Reshaping a minibinder for a YcfA family protein

The target is a YcfA family protein, or possibly one domain of it, from the Microgenomates group: MPHNPPLSYRDVIKILKNLGFTPARHASGSHETWKLLRSNRWYSVTVYFHGGQNFQLPPKTLKSMIEQSGFSPEEFYSAKKKKLK

The starting design is a helical minibinder of 93 residues: DSVEDEIELDNFIDDFQNAYVERKGISPKELAKRFNKYRKRGYDFDVAGLKALAEYGLRELLKVGREILKKYPKIRRKAERELRRLARRLLKQ

The predicted pose of the binder on its target:
């Protein structure tokens, strides 16, 4: 993709679930950390509580989340519709 | 306290765990088996991860944790508190 198309907060949560991330039970009220063990490496994605479920994430925030996940942008966006294996 | 501090704490825990994996050369398959064992027993994500890593040497695991902590001076007190919390969870077998 030439750039990262916009995603809402709800979209990112769905993507993280489909990628196999689990929310951490120790997250503060201002954000929640989603975690994954993949190929001998722990990954954490920080999800911020901003303007609600339909809030469209700023491009830099989205780019950072994708980088944190350890997946390519293609893999990340593909997970919006279904689980990756 | 701030969202930035919470992000740094998460980075510390990941950095700590990943550094230990690299130091010990742990097999991905073996680590996944041990991690999933503890997850099935009901341990939360971070505790299950540390329990799995502790099987490869608890003393060295804690030493690596203290070494990695030096890289996070801004959140030192917070990170030390979290390590103490996790260590107590590790001892509850």
């Amino acid at each position: 993709m030439p750039h990262n198309p916009p995603l809402s907060y709800r979209d990112v949560i769905k993507i993280l679930k489909n990628l196999g991330f689990t929310p951490a039970r120790h997250a503060s009220g201002s954000h929640e950390t989603w975690k994954l063990l993949r190929s001998n490496r722990w990954y954490s994605v920080t999800v911020y509580f901003h303007g609600g479920q339909n809030f469209q994430l700023p491009p830099k925030t989205l780019k950072s989340m994708i980088e944190q996940s350890g997946f390519s942008p293609e893999e990340f966006y593909s997970a919006k519709k279904k689980k990756l294996k | 306290d701030s969202v930035e501090d919470e992000i740094e704490l998460d980075n510390f825990i990941d950095d700590f765990q990943n550094a230990y994996v690299e130091r010990k050369g742990i097999s991905p398959k073996e680590l996944a088996k041990r991690f999933n064992k503890y997850r099935k027993r009901g341990y939360d994500f971070d505790v299950a991860g540390l329990k799995a890593l502790a099987e490869y040497g608890l003393r060295e695991l804690l030493k690596v944790g203290r070494e990695i902590l030096k890289k996070y001076p801004k959140i030192r007190r917070k990170a030390e508190r979290e390590l103490r919390r996790l260590a107590r969870r590790l001892l509850k077998q």

The site spans the target's strand residues H31, T33, K35, L37, R41, W42, S44, T46 and Y48, along with loop residues T22 to R25, A27 to S30 and N40. Nothing here has been measured: every structure and every effect on binding is a model's prediction. Each step makes substitutions in the current lead, the best design so far, and is compared with it.

1. Q: What does A32Q + F45A do? A: It is predicted to bind better and becomes the current lead. Q32, in helix 2, reaches target L37. At the start of helix 3, A45 gives up phenylalanine's contacts with target L36 and W42 but forms backbone hydrogen bonds with target P23 and A24. A small side chain probably lets the two backbones approach, though either substitution could contribute.

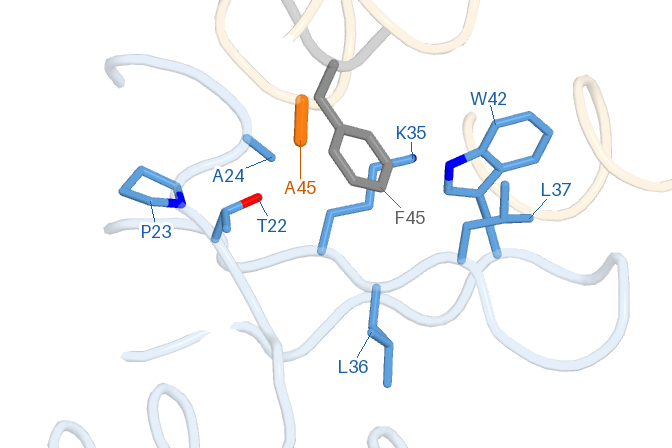
F45A near target P23, A24, K35 and W42, with the old side chain gray, the new one orange and target residues blue. These views use one predicted model apiece and draw its polar contacts as dashes; the text follows the consensus of the predictions, so the two can differ.

2. Q: How does I7N + L9M + V21I fare? A: It scores far below the lead, and the model cannot place it reliably. In the lead, these helix 1 positions touch target T46, R25 and W42, respectively. Making position 7 polar may spoil a hydrophobic contact, but the cause is unresolved.

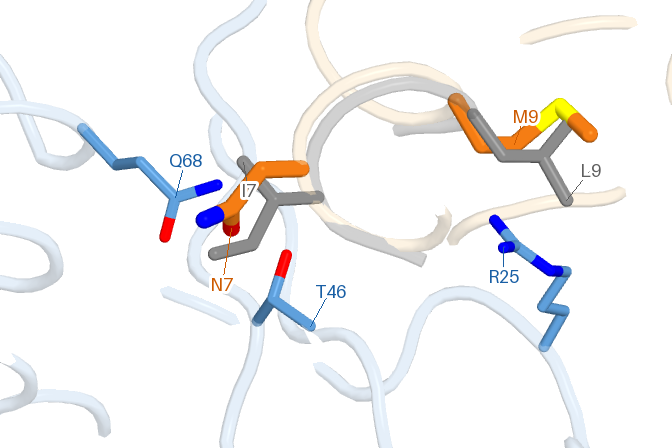
I7N and L9M laid onto the earlier pose, near target R25 and T46.

3. Q: And D44E + A45R? A: The pair is expected to reduce affinity. Loop residue E44 keeps contact with target R25 but loses A24. R45 hydrogen-bonds to target T22, while the backbone bonds to target P23 and A24 disappear, suggesting that a long side chain holds the backbones apart.

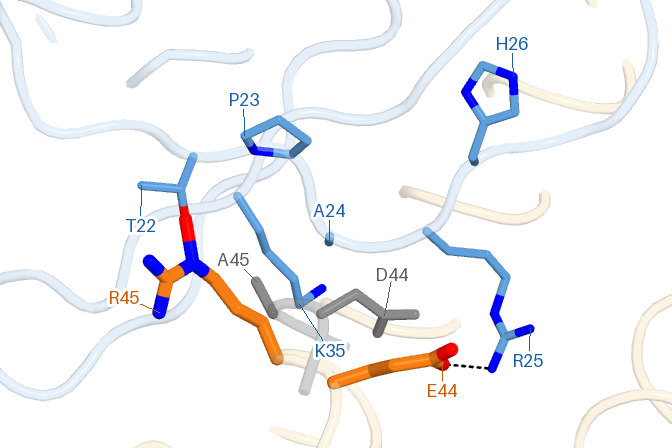
A45R and D44E beside target T22, P23, A24 and R25.

4. Q: What comes of D14N + R85K? A: The calculation favors it, and both substitutions carry forward. In helix 1, N14 trades aspartate's salt bridge with target K35 for a hydrogen bond, and bonds to the backbone of target W42 instead of S44. An amide can both donate and accept hydrogen bonds, which may suit this strand edge. Position 85, in helix 5, merely loses a glancing contact with target R25.

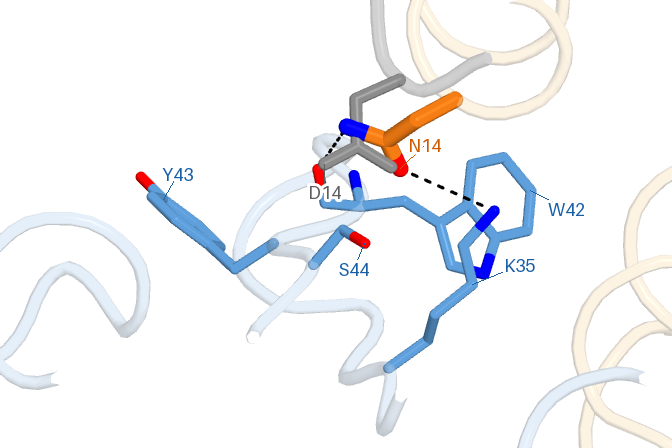
D14N among target K35, W42, Y43 and S44.

5. Q: What about V21D + F35Y? A: It is predicted to bind far more weakly, and the binder sits differently. V21 lay against target N40 and W42, and helix 2's F35 against target L37 and W42. Neither replacement holds a contact, plausibly because a charge and a hydroxyl suit this largely hydrophobic patch poorly.

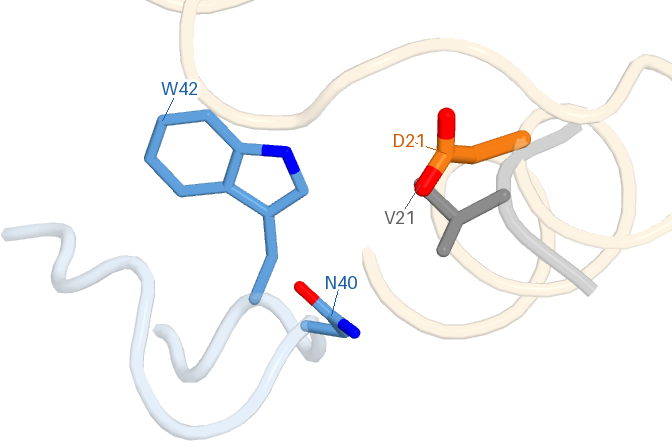
V21D near target N40 and W42.

6. Q: Where does L9F + P28N + R39G land? A: Far below the lead. N28, at the start of helix 2, adds hydrogen bonds with target N40, but F9 leaves target R25 and G39 loses arginine's hydrogen bond to target T22. Glycine may also destabilize helix 2.

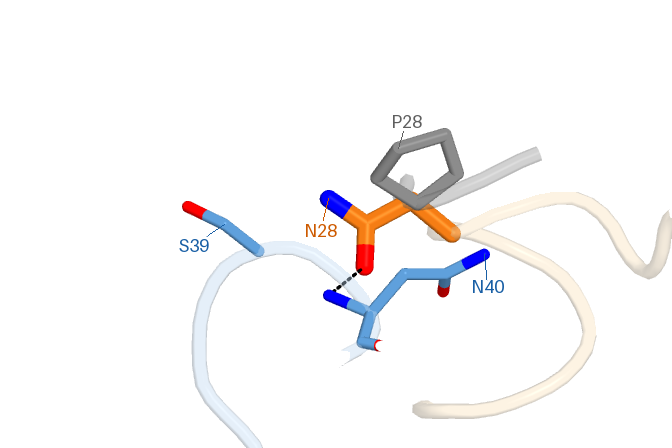
P28N beside target S39 and N40.

7. Q: What is the effect of L9A + D10N? A: It is strongly disfavored by the calculation. A9 only grazes target R25. Its helix 1 neighbor N10 keeps a hydrogen bond to target T33, but loses the one to target H31 and swaps the salt bridge with R25 for a neutral hydrogen bond. Both changes probably loosen the hold on that arginine.

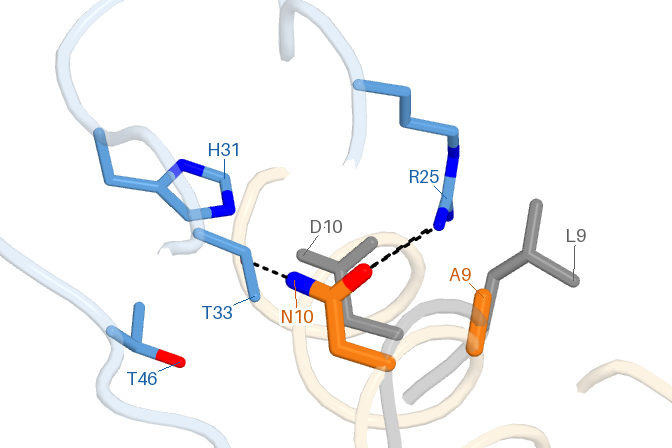
D10N and L9A near target R25, H31 and T33.

8. Q: How about D10N + N18F + P28H? A: This scores far below the lead, with no dependable placement. It removes the charge facing target R25, the helix 1 amide that bonds to the backbone of target W42, and the proline against target N40. Their effects cannot be separated.

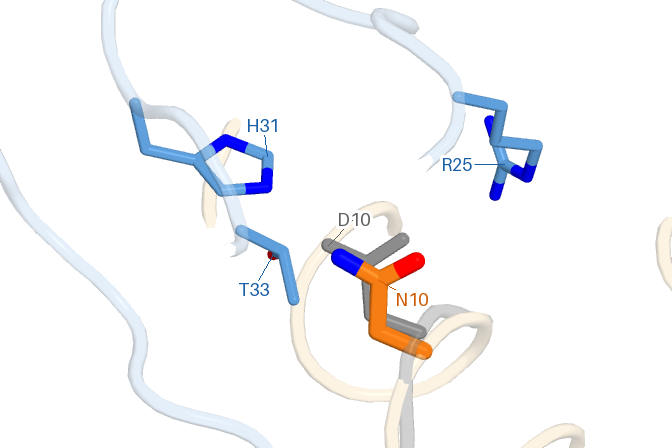
D10N laid onto the earlier pose, near target R25, H31 and T33.

9. Q: What happens with V21I + D46E? A: Predicted binding is much worse, although each side chain grows by just one carbon. I21 only brushes target N40 and W42. In helix 3, D46 formed salt bridges with target R25 and K35, whereas E46 retains only the former. Length seems to matter even when the chemistry is preserved.

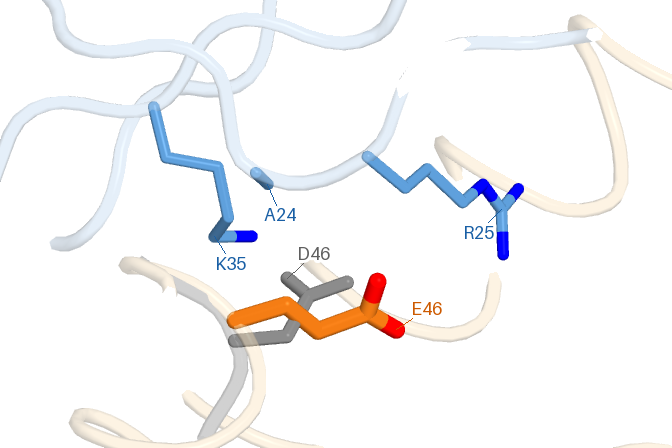
D46E near target A24, R25 and K35.

10. Q: What does I13S + P28A do? A: It is predicted to bind worse. A28 still touches target N40 and adds S39, but S13, in helix 1, loses isoleucine's contact with target R25. Binder L9 and E6 also disengage from that arginine, a likely part of the cost.

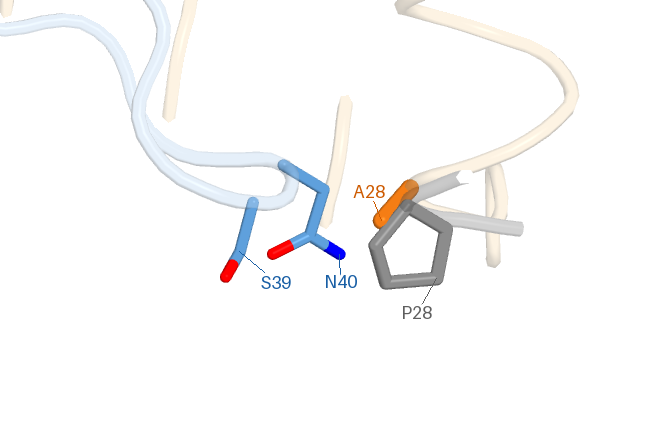
P28A beside target S39 and N40.

11. Q: And V3L + A45L? A: The pair is expected to reduce affinity sharply. Near the start of helix 1, L3 reaches target Y48 and T61. L45 adds contacts with target T22 and A24 but loses the backbone bond to P23. As with phenylalanine and arginine, bulk here appears to obstruct backbone pairing.

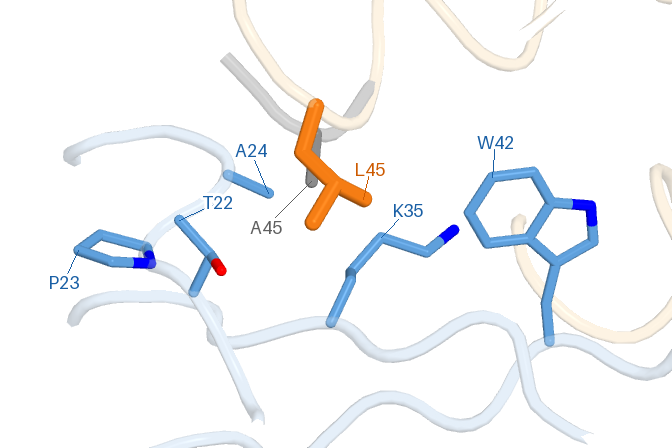
A45L among target T22, P23, A24 and K35.

12. Q: How does E6D + D46T compare? A: It scores below the lead, and the binder moves on the target. In helix 1, the shorter D6 bonds to target H31 instead of forming a salt bridge with R25. T46 on the binder loses aspartate's links to target R25 and K35, so this basic patch is probably left short of acidic partners.

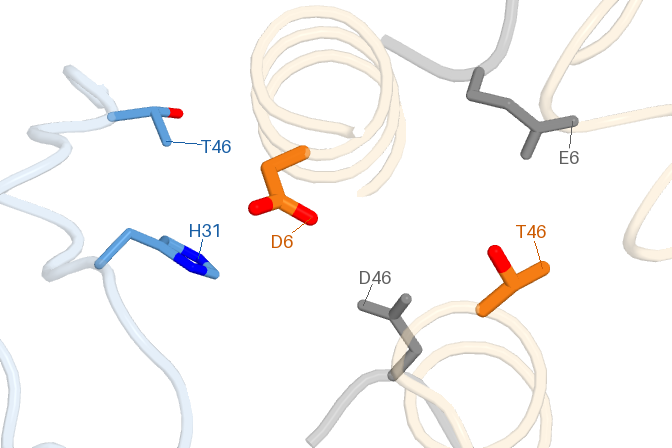
E6D and D46T with target H31 and T46, the old binder laid onto the new pose.

13. Q: What comes of F16W + V47L? A: It is predicted to bind more tightly and takes over as the current lead. Neither position, in helices 1 and 3, has a lasting target contact before or after. Elsewhere, binder I7 gains contact with target T46, and binder D46 replaces D44 in bonding to the backbone of target R25. Altered packing within the binder is possible, but the contacts do not explain the gain.

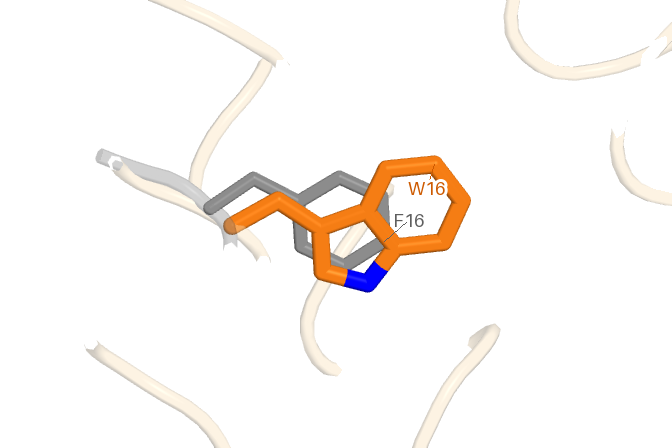
F16W, with no target residue close enough to draw.

14. Q: What about V21Y + I26S? A: The calculation strongly disfavors it. Y21 touches target N40 but no longer W42, and loop residue S26 loses the backbone hydrogen bond to N40. Isoleucine may have helped hold that loop in position, and tyrosine may be too large for valine's place.

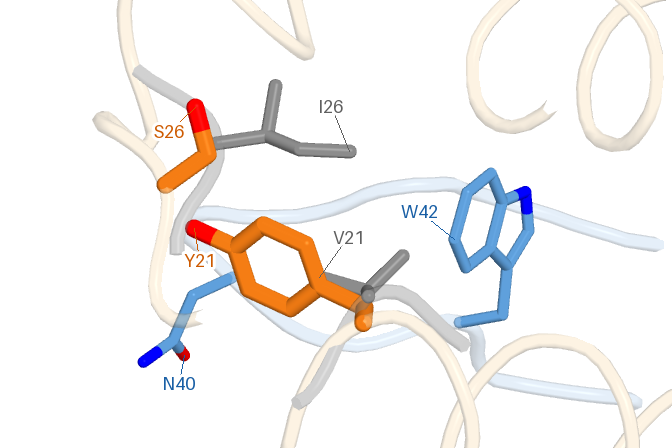
V21Y and I26S near target N40 and W42.

15. Q: Where does N18K + E82D land? A: It scores far below the lead and has no trustworthy docking position. N18 bonded to the backbone of target W42 and lay against R41, which could repel a lysine. Helix 5's E82 only skimmed target R25, making position 18 the likelier cause.

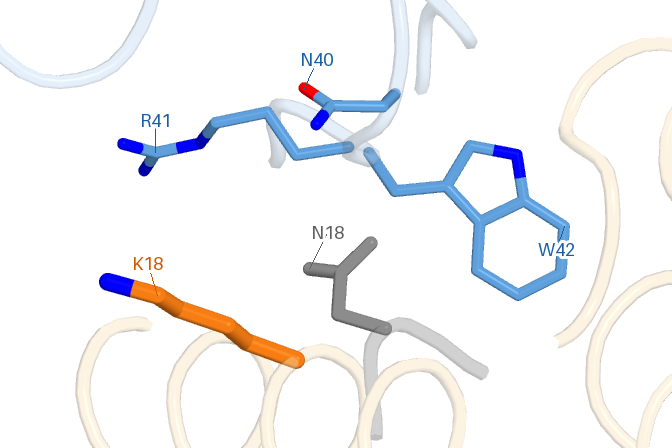
N18K near target N40, R41 and W42.

16. Q: What is the effect of L9Q + Q32A? A: Predicted binding is weaker. Q9 lets go of target R25, binder E6 loses its salt bridge to that residue, and A32 hardly reaches target L37. Both positions give up contact area, which may account for the decline.

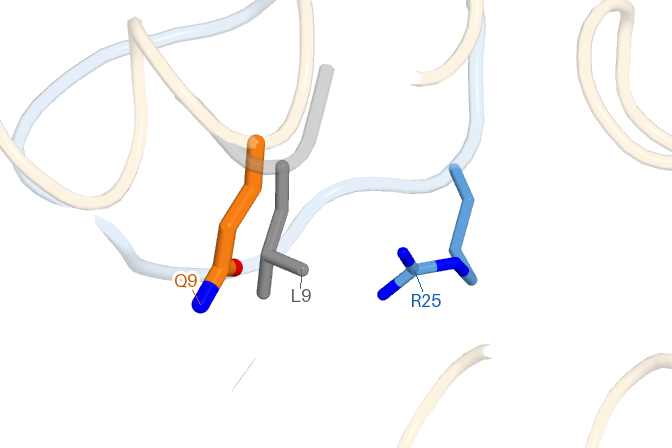
L9Q beside target R25.

17. Q: How does V3T + L9I + S27E fare? A: It is expected to enhance affinity and becomes the current lead. I9 preserves the hydrophobic contact with target R25, while T3 and loop residue E27 stay at the fringe, near target H31 and N40 respectively. Binder D46 even loses its salt bridge with R25, so the contacts offer no clear explanation.

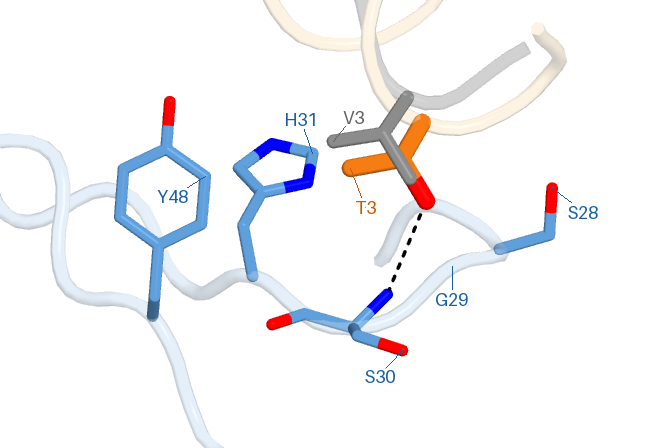
V3T near target G29, S30, H31 and Y48.

18. Q: What happens with I9T + N14H + Q32E? A: It scores below the lead. T9 and E32 keep their contacts with target R25 and L37. H14 bonds to target S44 but loses asparagine's hydrogen bonds to target K35 and the W42 backbone, perhaps because a ring cannot match the amide's geometry.

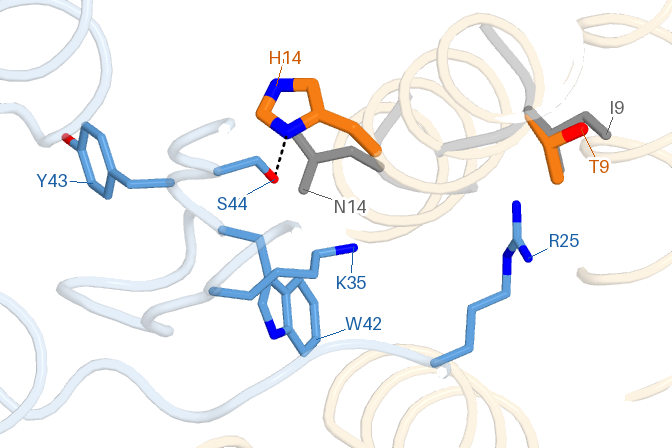
N14H and I9T near target R25, K35, W42 and S44.

The best design comes from step 17 and carries V3T + L9I + D14N + F16W + S27E + A32Q + F45A + V47L + R85K. It scores far above the start, and its interface is modelled with confidence: DSTEDEIEIDNFINDWQNAYVERKGIEPKELQKRFNKYRKRGYDADLAGLKALAEYGLRELLKVGREILKKYPKIRRKAERELRKLARRLLKQ

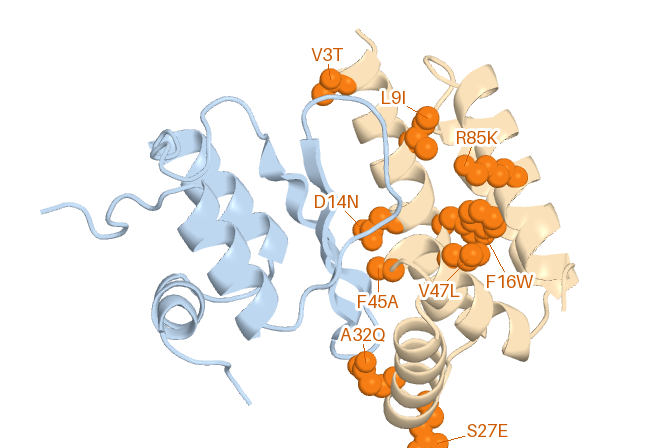
The whole final complex, with the target pale blue, the binder pale orange and the side chains that differ from the start as orange spheres.

What does this target want from a binder? Every step combined substitutions, so preferences at single positions are inferences.

Around target R25 and K35, the predictions favor acids of the right length: binder E6 and D10 for R25, and D46 for K35. Leucine or isoleucine at binder position 9 lies against R25, while I7 covers target H31, T46 and Y48.

Along the exposed backbone of target W42, they favor asparagines at binder positions 14 and 18. Target L37 and the W42 ring suit a hydrophobic cluster of binder V21, L31, F35 and L53, edged by Q32. Binder I26 and P28 meet target N40, and a small A45 allows backbone pairing with target P23.

The calculations argue against bulk at binder position 45, neutralizing D10, lengthening or neutralizing D46, and replacing N18 or V21. Extra contacts alone are a poor guide, since several variants gain them and are still predicted to bind worse.